# Editing a minibinder against TatB

On the Sec-independent protein translocase protein TatB, our binder covers a largely helical surface: a patch of leucines and aromatic rings, a stretch rich in arginine and lysine, and a mixed nonpolar and acidic face farther along the chain. The binder meets it with two helices and is 73 residues long.

Target sequence: MLSKLLIGLLGPALKVLVGKVLDEFCDWLFERFREILRRRRAASLDKAEARAAQADQRARQAGTPGEAHEQEAVARVWREVAEMLRQENEALKAELEDVRRSADRQAQQALAALPLEAGQRPAGGAKAGSEP

Starting binder: SEKMAKKLAKILKHNIKKFDRLEKKFDKLEERFVKDEADVSDLKDIDSEMLNAIIDAQKDLFDFLDELKKALN

In silico complex, binder last:
């Protein structure tokens, strides 16, 4: 008796609540990944650049031409590493934006497919349709 | 329903644990990279794992929403 009424009333509310919880969880995942990239990857990039600068300094202080050449090669390697990390970081940001955009479209489609929204109630009342 | 609530909790718990593990792996790989004990390909691999974990979590959630929609119809 009450179970049929409760299912009819609680179903749409439950869908909305679950949708909100899932949206917040997805937002949390996205923000966590962005924070890790901002904090941790930036530190690795900074250290690769510092390593290149240190090698340049050692090359300037080298006692032999062979030692200078070796340190210049080390600096080039670290500069290449820094450039690869910059390119990877930008590619990840772009890919994450695309993933988020796709997820937003899918969420909009899922909400539009909800039976209650598809049968949007007119103001002023609906036709008396179904009988018990 | 109780069945759907348990399934949602399982999905959330599983994906939270998976992401926590990957975040720790990410932190360790970045530390190893600074110590010359990992290379750029290791960093690229963990980036892909974390991105795929986000995509997999979203797929799990949308699959759940589809099941919920069917259960309510």
């Amino acid at each position: 008796m009450l179970s049929k009424l409760l299912i009819g009333l609680l179903g749409p509310a439950l869908k909305v609540l679950v949708g909100k919880v899932l949206d917040e969880f997805c937002d949390w995942l996205f923000e966590r990944f962005r924070e890790i990239l901002r904090r941790r990857r930036a530190a690795s990039l900074d250290k690769a650049e510092a390593r290149a600068a240190q090698a340049d300094q050692r090359a300037r202080q080298a006692g032999t031409p062979g030692e200078a050449h070796e340190q210049e090669a080390v600096a080039r390697v670290w500069r290449e590493v820094a450039e690869m990390l910059r390119q990877e970081n930008e590619a990840l940001k772009a890919e994450l934006e695309d993933v988020r955009r796709s997820a937003d479209r899918q969420a909009q489609q899922a909400l539009a497919a909800l039976p209650l929204e598809a049968g949007q109630r007119p103001a002023g009342g609906a036709k008396a349709g179904s009988e018990p | 329903s109780e069945k759907m609530a348990k399934k949602l909790a399982k999905i959330l718990k599983h994906n939270i644990k998976k992401f926590d593990r990957l975040e720790k792996k990410f932190d360790k790989l970045e530390e190893r990279f600074v110590k010359d004990e990992a290379d750029v390909s290791d960093l690229k691999d963990i980036d892909s794992e974390m991105l795929n974990a986000i995509i997999d979590a979203q797929k799990d959630l949308f699959d759940f929403l589809d099941e919920l929609k069917k259960a309510l119809n």

All structures and binding outcomes here are computed, not measured. Each round edits the parent, meaning the best binder so far, and only improvements are carried forward.

## Round 1: p.Leu51Met

Would p.Leu51Met bind the target better or worse than the parent? Neither; predicted binding is about the same. On the binder's second helix, methionine keeps leucine's contacts with target Phe33 and Glu95 and also reaches Leu96. The extra reach brings no clear benefit, so the parent stays.

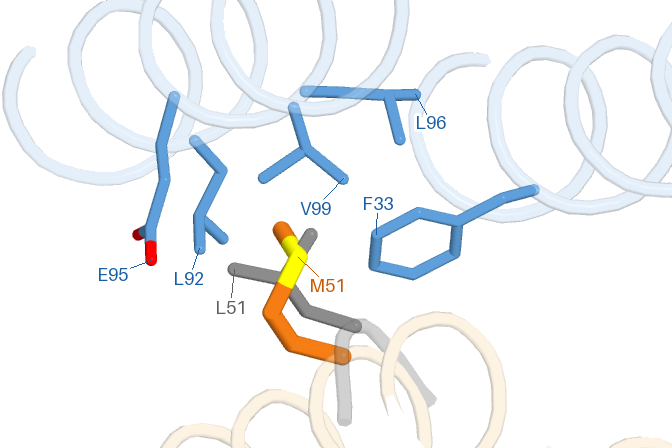
The p.Leu51Met site with target Phe33, Glu95 and Leu96; the old side chain is gray, the new one orange and target residues blue. Throughout, dashed lines are the polar contacts of just the one model drawn; the text counts only contacts that most of the models share.

## Round 2: p.Leu65Val

Will the target be bound less tightly after p.Leu65Val? Yes, far less tightly, by prediction. Binder Leu65, on the second helix, rests against target Leu22, while the variant has no reliably modelled position. The shorter valine may fail to reach this nonpolar patch.

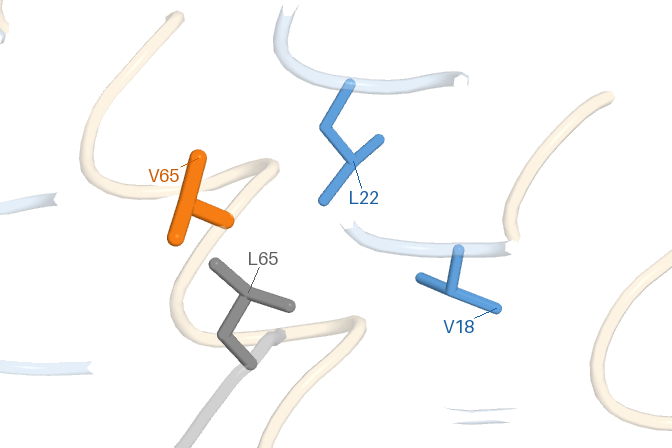
The p.Leu65Val variant overlaid on the parent's pose, with target Val18 and Leu22.

## Round 3: p.Leu43Gln

Does p.Leu43Gln cost us anything in binding? Yes, the predicted loss is large. Binder Leu43, on the second helix, only grazes target Leu85, yet with glutamine no dependable complex emerges. That light contact hardly explains the loss; perhaps a polar amide disturbs the binder's own packing.

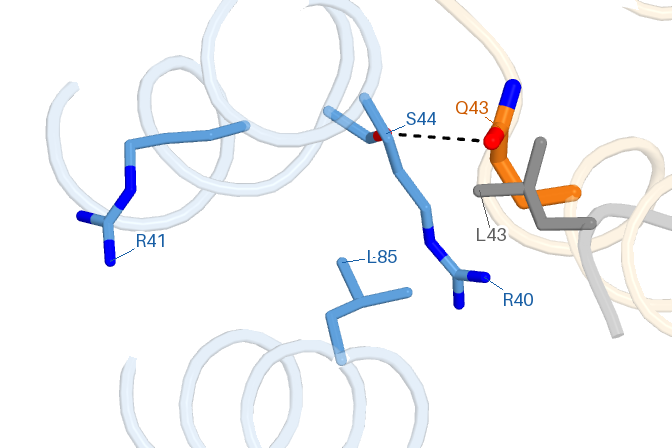
The p.Leu43Gln site with target Arg40, Arg41, Ser44 and Leu85.

## Round 4: p.Lys44Phe

Is p.Lys44Phe likely to harm binding? No, it is predicted to help. The second-helix lysine lies against target Glu88; phenylalanine keeps that contact and adds target Met84, while binder Val40 gains target Leu85. The ring probably covers this nonpolar surface better than a charged chain does. This becomes the parent.

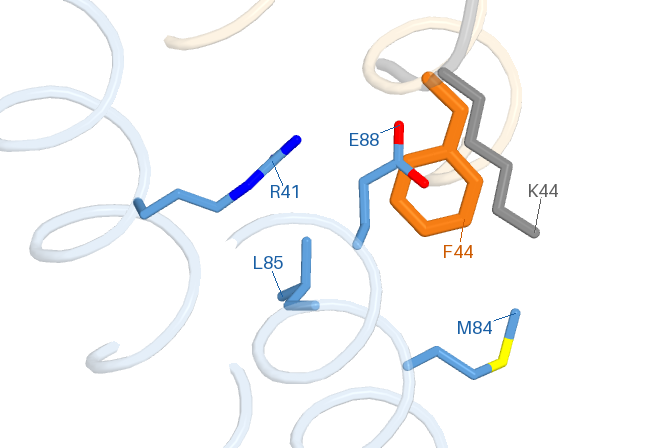
The p.Lys44Phe site with target Met84, Leu85 and Glu88.

## Round 5: p.Lys69Ser

If p.Lys69Ser were built, would it beat the parent? Probably not; it is predicted to fall far short. Late in the second helix, lysine brushes target Ala113, Leu114 and Pro115, whereas serine reaches only Leu114. Binder Ile54 trades target Phe30 for Leu96, and a backbone hydrogen bond between binder Leu43 and target Arg40 disappears, suggesting a wider shift in fit.

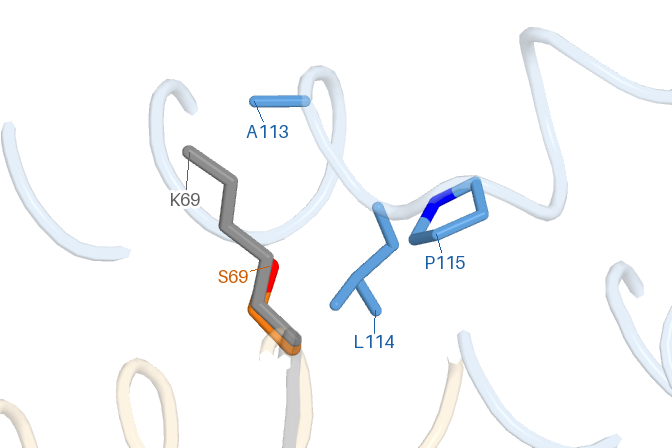
The p.Lys69Ser site with target Ala113, Leu114 and Pro115.

## Round 6: p.Glu23Ser/p.Ile46Met/p.Leu72Ala

Does p.Glu23Ser/p.Ile46Met/p.Leu72Ala weaken or strengthen the association? It weakens it, as modelled. On the first helix, serine gives up salt bridges to target Arg32 and Arg39. On the second, methionine newly grazes target Arg40, and alanine keeps target Pro115 but loses Leu116. No single edit can be blamed.

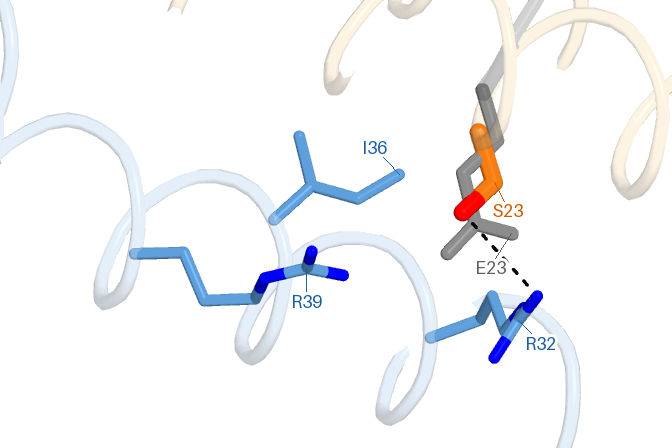
The p.Glu23Ser site with target Arg32, Ile36 and Arg39.

## Round 7: p.Leu8Arg

Would p.Leu8Arg bind better or worse than the parent? Far worse, the prediction says. The first-helix leucine lightly touches target Val21 and Leu22; arginine presses against Val21 and pairs with target Glu24. But binder Ile16, Leu43 and Leu65 lose contacts with target Phe25, Arg40 and Ala110, respectively. The new salt bridge seems to come at the expense of the overall fit.

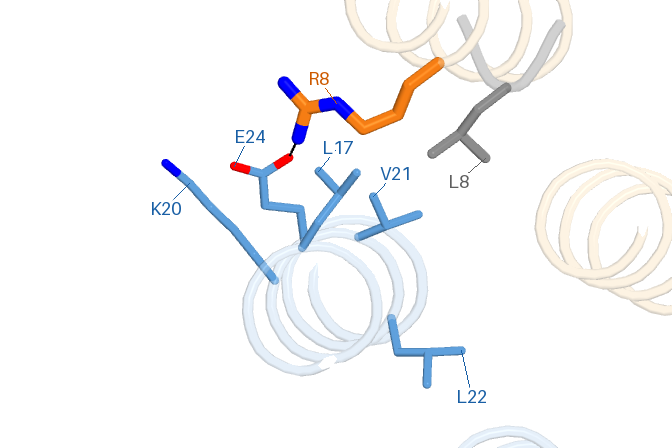
The p.Leu8Arg site with target Val21, Leu22 and Glu24.

## Round 8: p.Phe26Asn/p.Val34Ile/p.Leu51Met

Will the target be held less tightly after p.Phe26Asn/p.Val34Ile/p.Leu51Met? No, more tightly, as computed. On the first helix, binder Asn26 replaces ring packing against target Ile36 and Arg40 with a hydrogen bond to Arg40, and binder Ile34 firms up a faint contact with target Lys47. Methionine again adds target Leu96. Since it is neutral alone, the gain plausibly involves the other edits. All three are carried forward.

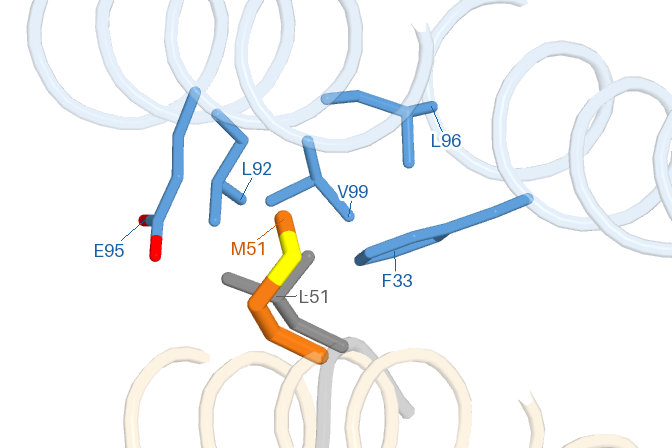
The p.Leu51Met site with target Phe33, Glu95 and Leu96.

## Round 9: p.Val40Ile/p.Met51Ile/p.Asn73Asp

Does p.Val40Ile/p.Met51Ile/p.Asn73Asp cost us anything? Yes, predicted binding drops. Binder Ile40, early in the second helix, adds target Met84, and the terminal residue still just skims target Pro115. Binder Ile51 keeps target Phe33 but exchanges Glu95 and Leu96 for Leu92. Branching near the backbone may fit poorly there, though that edit is not isolated.

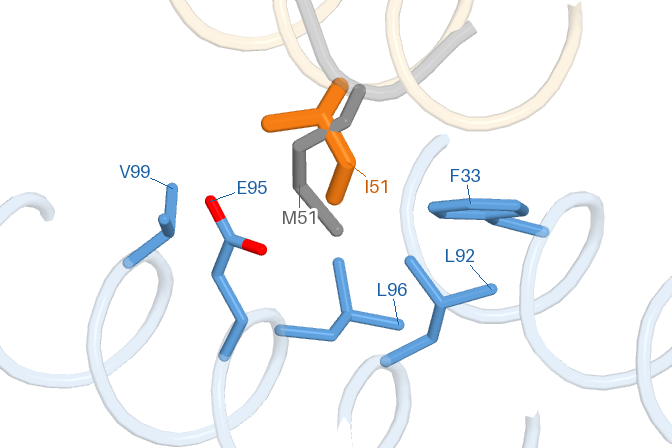
The p.Met51Ile site with target Phe33, Leu92, Glu95 and Leu96.

## Round 10: p.Asp36Phe

Is p.Asp36Phe likely to be harmful? Yes, severely so in the prediction. In the loop between the helices, binder Asp36 forms salt bridges with target Lys47 and Arg51. An uncharged ring cannot replace them, which may be why the variant finds no convincing placement.

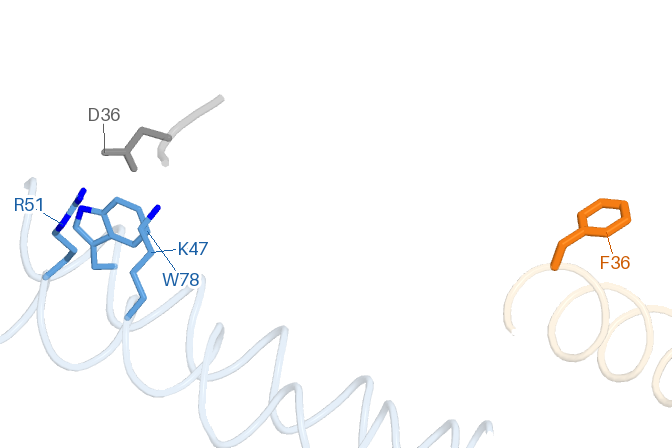
The p.Asp36Phe variant overlaid on the parent's pose, with target Lys47, Arg51 and Trp78.

## Round 11: p.Asp47Ile

Assuming p.Asp47Ile were made, would it outdo the parent? Probably not; computed binding is far poorer, and its placement is uncertain. The second-helix aspartate bridges to target Arg40 and contacts Leu92, while sitting near the like-charged target Glu88. Losing the bridge may outweigh any relief from repulsion.

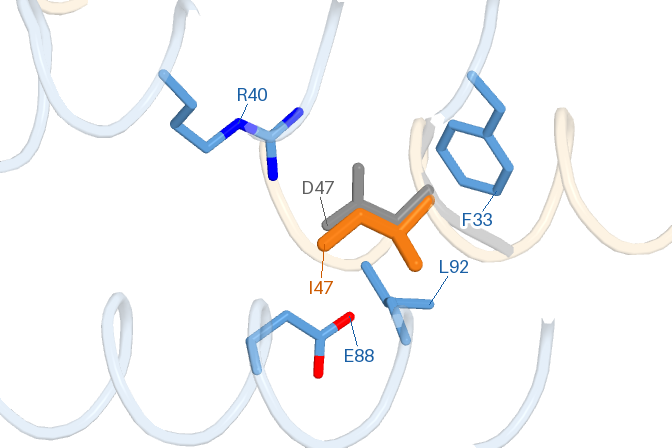
The p.Asp47Ile variant overlaid on the parent's pose, with target Arg40, Glu88 and Leu92.

## Round 12: p.Ala57Thr

Does p.Ala57Thr weaken or strengthen the association? Neither, by prediction. On the second helix, the larger threonine turns glancing contacts with target Phe25 and Leu29 into closer packing, and binder Phe19 gains target Ile36. Placing a hydroxyl among nonpolar groups may offset this. The parent stays.

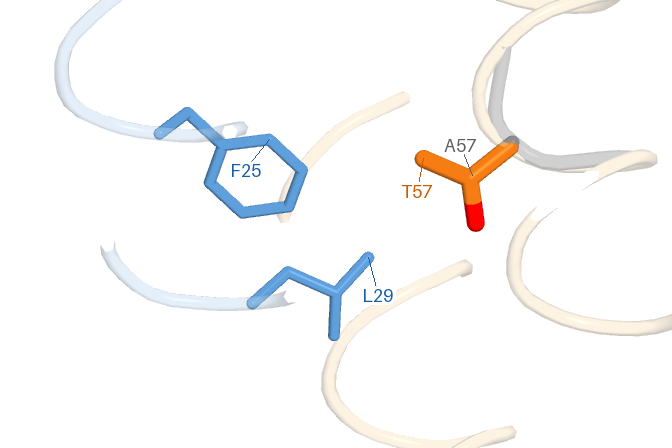
The p.Ala57Thr site with target Phe25 and Leu29.

## Round 13: p.Leu12Ile/p.Ile54Val/p.Leu61Ile

Would p.Leu12Ile/p.Ile54Val/p.Leu61Ile bind better or worse than the parent? Better, as modelled. Binder Ile12 still meets target Phe25, and binder Ile61 still meets target Leu22 and Phe25. The smaller binder Val54 keeps target Leu29, Phe30 and Phe33 but releases Leu96. Meanwhile, binder Asn15 and Ala57 close onto target Phe25, and binder Phe19 onto target Ile36. Together the edits may seat both helices more snugly on the nonpolar patch, and all three enter the parent.

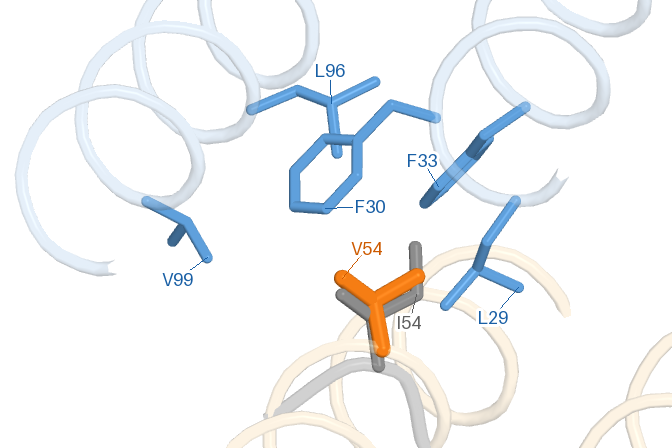
The p.Ile54Val site with target Leu29, Phe30, Phe33 and Leu96.

## Round 14: p.Ser1Met

Will the target be bound less tightly after p.Ser1Met? No, about equally tightly, by prediction. The binder's opening serine has no lasting target contact, and methionine merely brushes target Leu14, probably too little to matter. The edit is dropped.

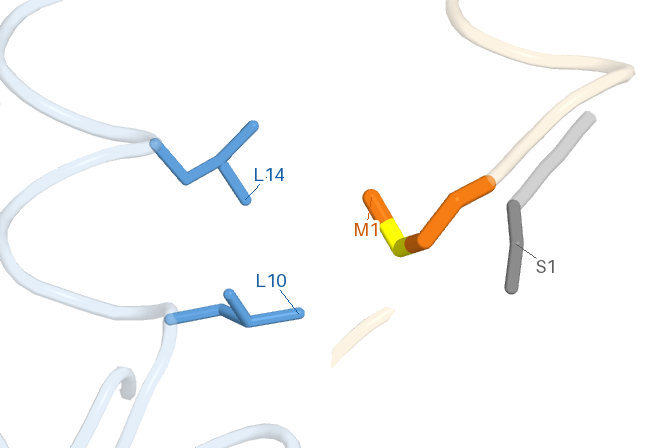
The p.Ser1Met site with target Leu10 and Leu14.

## Round 15: p.Glu2Asp/p.Glu23Gly/p.Ile61Leu

Does p.Glu2Asp/p.Glu23Gly/p.Ile61Leu cost us any binding? No, predicted binding holds. Binder position 2 still lacks a steady partner, and leucine keeps target Leu22 and Phe25. Glycine forfeits the salt bridges to target Arg32 and Arg39, and binder Phe19 loses target Ile36. Those bridges thus look dispensable, unless the other edits compensate. The parent is unchanged.

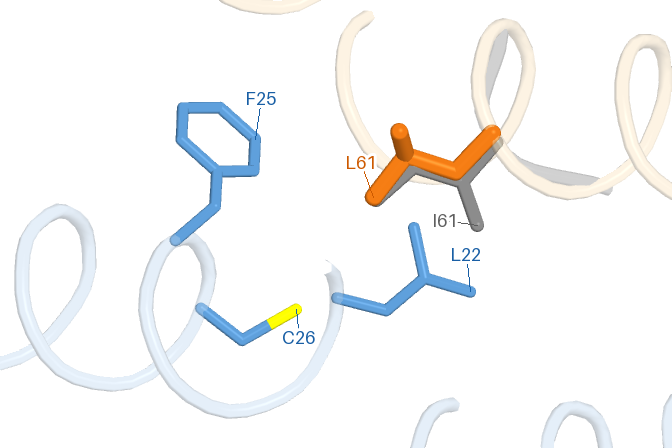
The p.Ile61Leu site with target Leu22, Phe25 and Cys26.

## Round 16: p.Phe33Leu/p.Ala57Leu/p.Gln58Glu

Is p.Phe33Leu/p.Ala57Leu/p.Gln58Glu likely to hurt? Yes, a large loss is expected. Late in the first helix, binder Leu33 keeps target Ser44 but loses packing and a backbone hydrogen bond with target Lys47. Binder Leu57 stays on target Phe25, while binder Glu58 leaves target Phe30 and hydrogen-bonds to Ser102. Despite some new contacts elsewhere, binder Asn15 loses target Phe25, and binder Phe19 loses target Arg32 and Ile36. The missing ring, added bulk or new charge could each contribute.

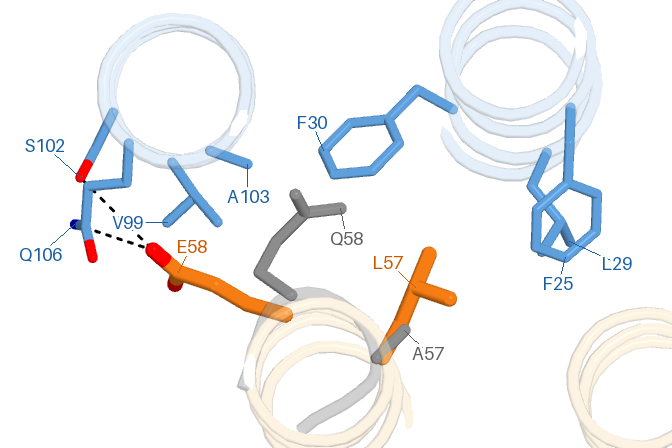
The p.Gln58Glu and p.Ala57Leu sites with target Phe25, Phe30, Ser102 and Ala103.

## Round 17: p.Leu8Trp/p.Asn15Pro/p.Phe33Tyr

If built, would p.Leu8Trp/p.Asn15Pro/p.Phe33Tyr beat the parent? Probably not; its predicted binding is far weaker. Tryptophan leans more firmly on target Val21, proline retains target Phe25, and tyrosine preserves the contacts with target Ser44 and Lys47, but binder Leu65 loses target Leu22. The local contacts explain little; proline may distort the first helix, or tryptophan may crowd its neighbours.

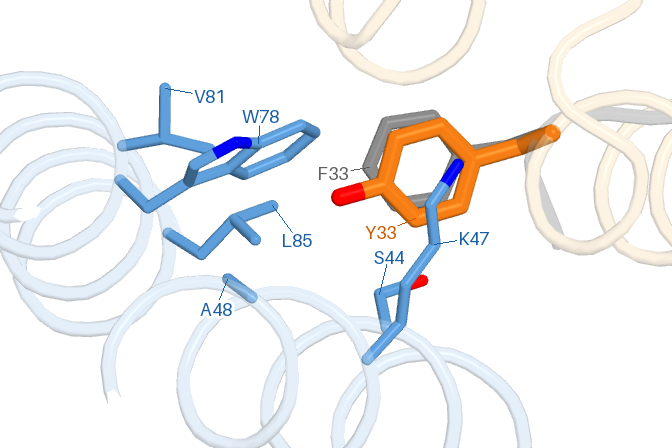
The p.Phe33Tyr site with target Ser44, Lys47 and Trp78.

## Round 18: p.Phe19Arg

Does p.Phe19Arg weaken or strengthen the association? It greatly weakens it, as computed. Midway along the first helix, the ring nestles among target Leu29, Arg32, Phe33 and Ile36. Arginine swaps target Ile36 for Trp28 and brings positive charge close to target Arg32. Binder Ile16 and Ala57 also lose target Phe25, and binder Val54 loses target Leu29. Repulsion and loosened packing are both plausible causes.

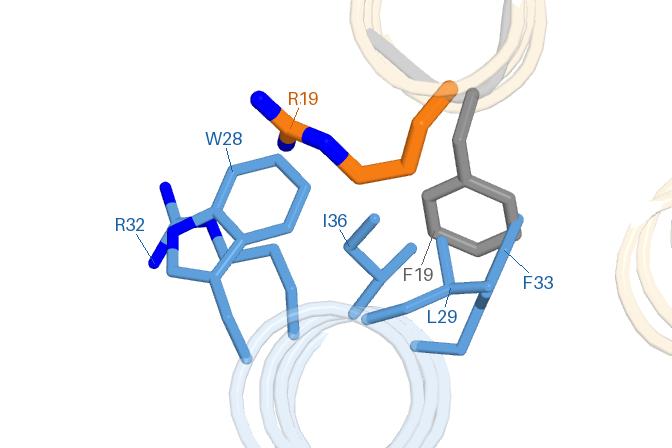
The p.Phe19Arg site with target Trp28, Leu29, Arg32, Phe33 and Ile36.

## What TatB wants from a binder

The best design comes from round 13 and is predicted to bind far better than the start, with a confidently modelled interface. It carries p.Leu12Ile/p.Phe26Asn/p.Val34Ile/p.Lys44Phe/p.Leu51Met/p.Ile54Val/p.Leu61Ile.

Final binder: SEKMAKKLAKIIKHNIKKFDRLEKKNDKLEERFIKDEADVSDLFDIDSEMMNAVIDAQKDIFDFLDELKKALN

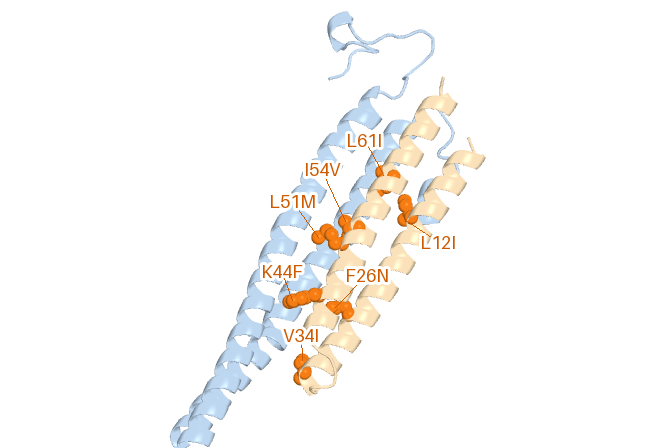
The final complex, with the target pale blue, the binder pale orange and side chains that differ from the start as orange spheres.

The predictions favor closely fitted nonpolar side chains over target Leu22, Phe25, Leu29, Phe30 and Phe33: a ring at binder position 19, leucine at 65, and aliphatic chains at 12, 16, 54 and 61. They also favor binder Leu43, leucine or methionine at 51, and phenylalanine at 44, the only gain traced to a single edit. Opposite target Arg40, Lys47 and Arg51, they favor keeping the acidic binder Asp36 and Asp47; binder Asn26 and Ile34 are supported only as part of a combination.

They disfavor arginine at binder position 8 or 19, nonpolar replacements for those aspartates, and shortening binder Leu65 or Lys69. An added contact need not improve predicted binding, and a residue that scarcely meets the target can still be costly to change.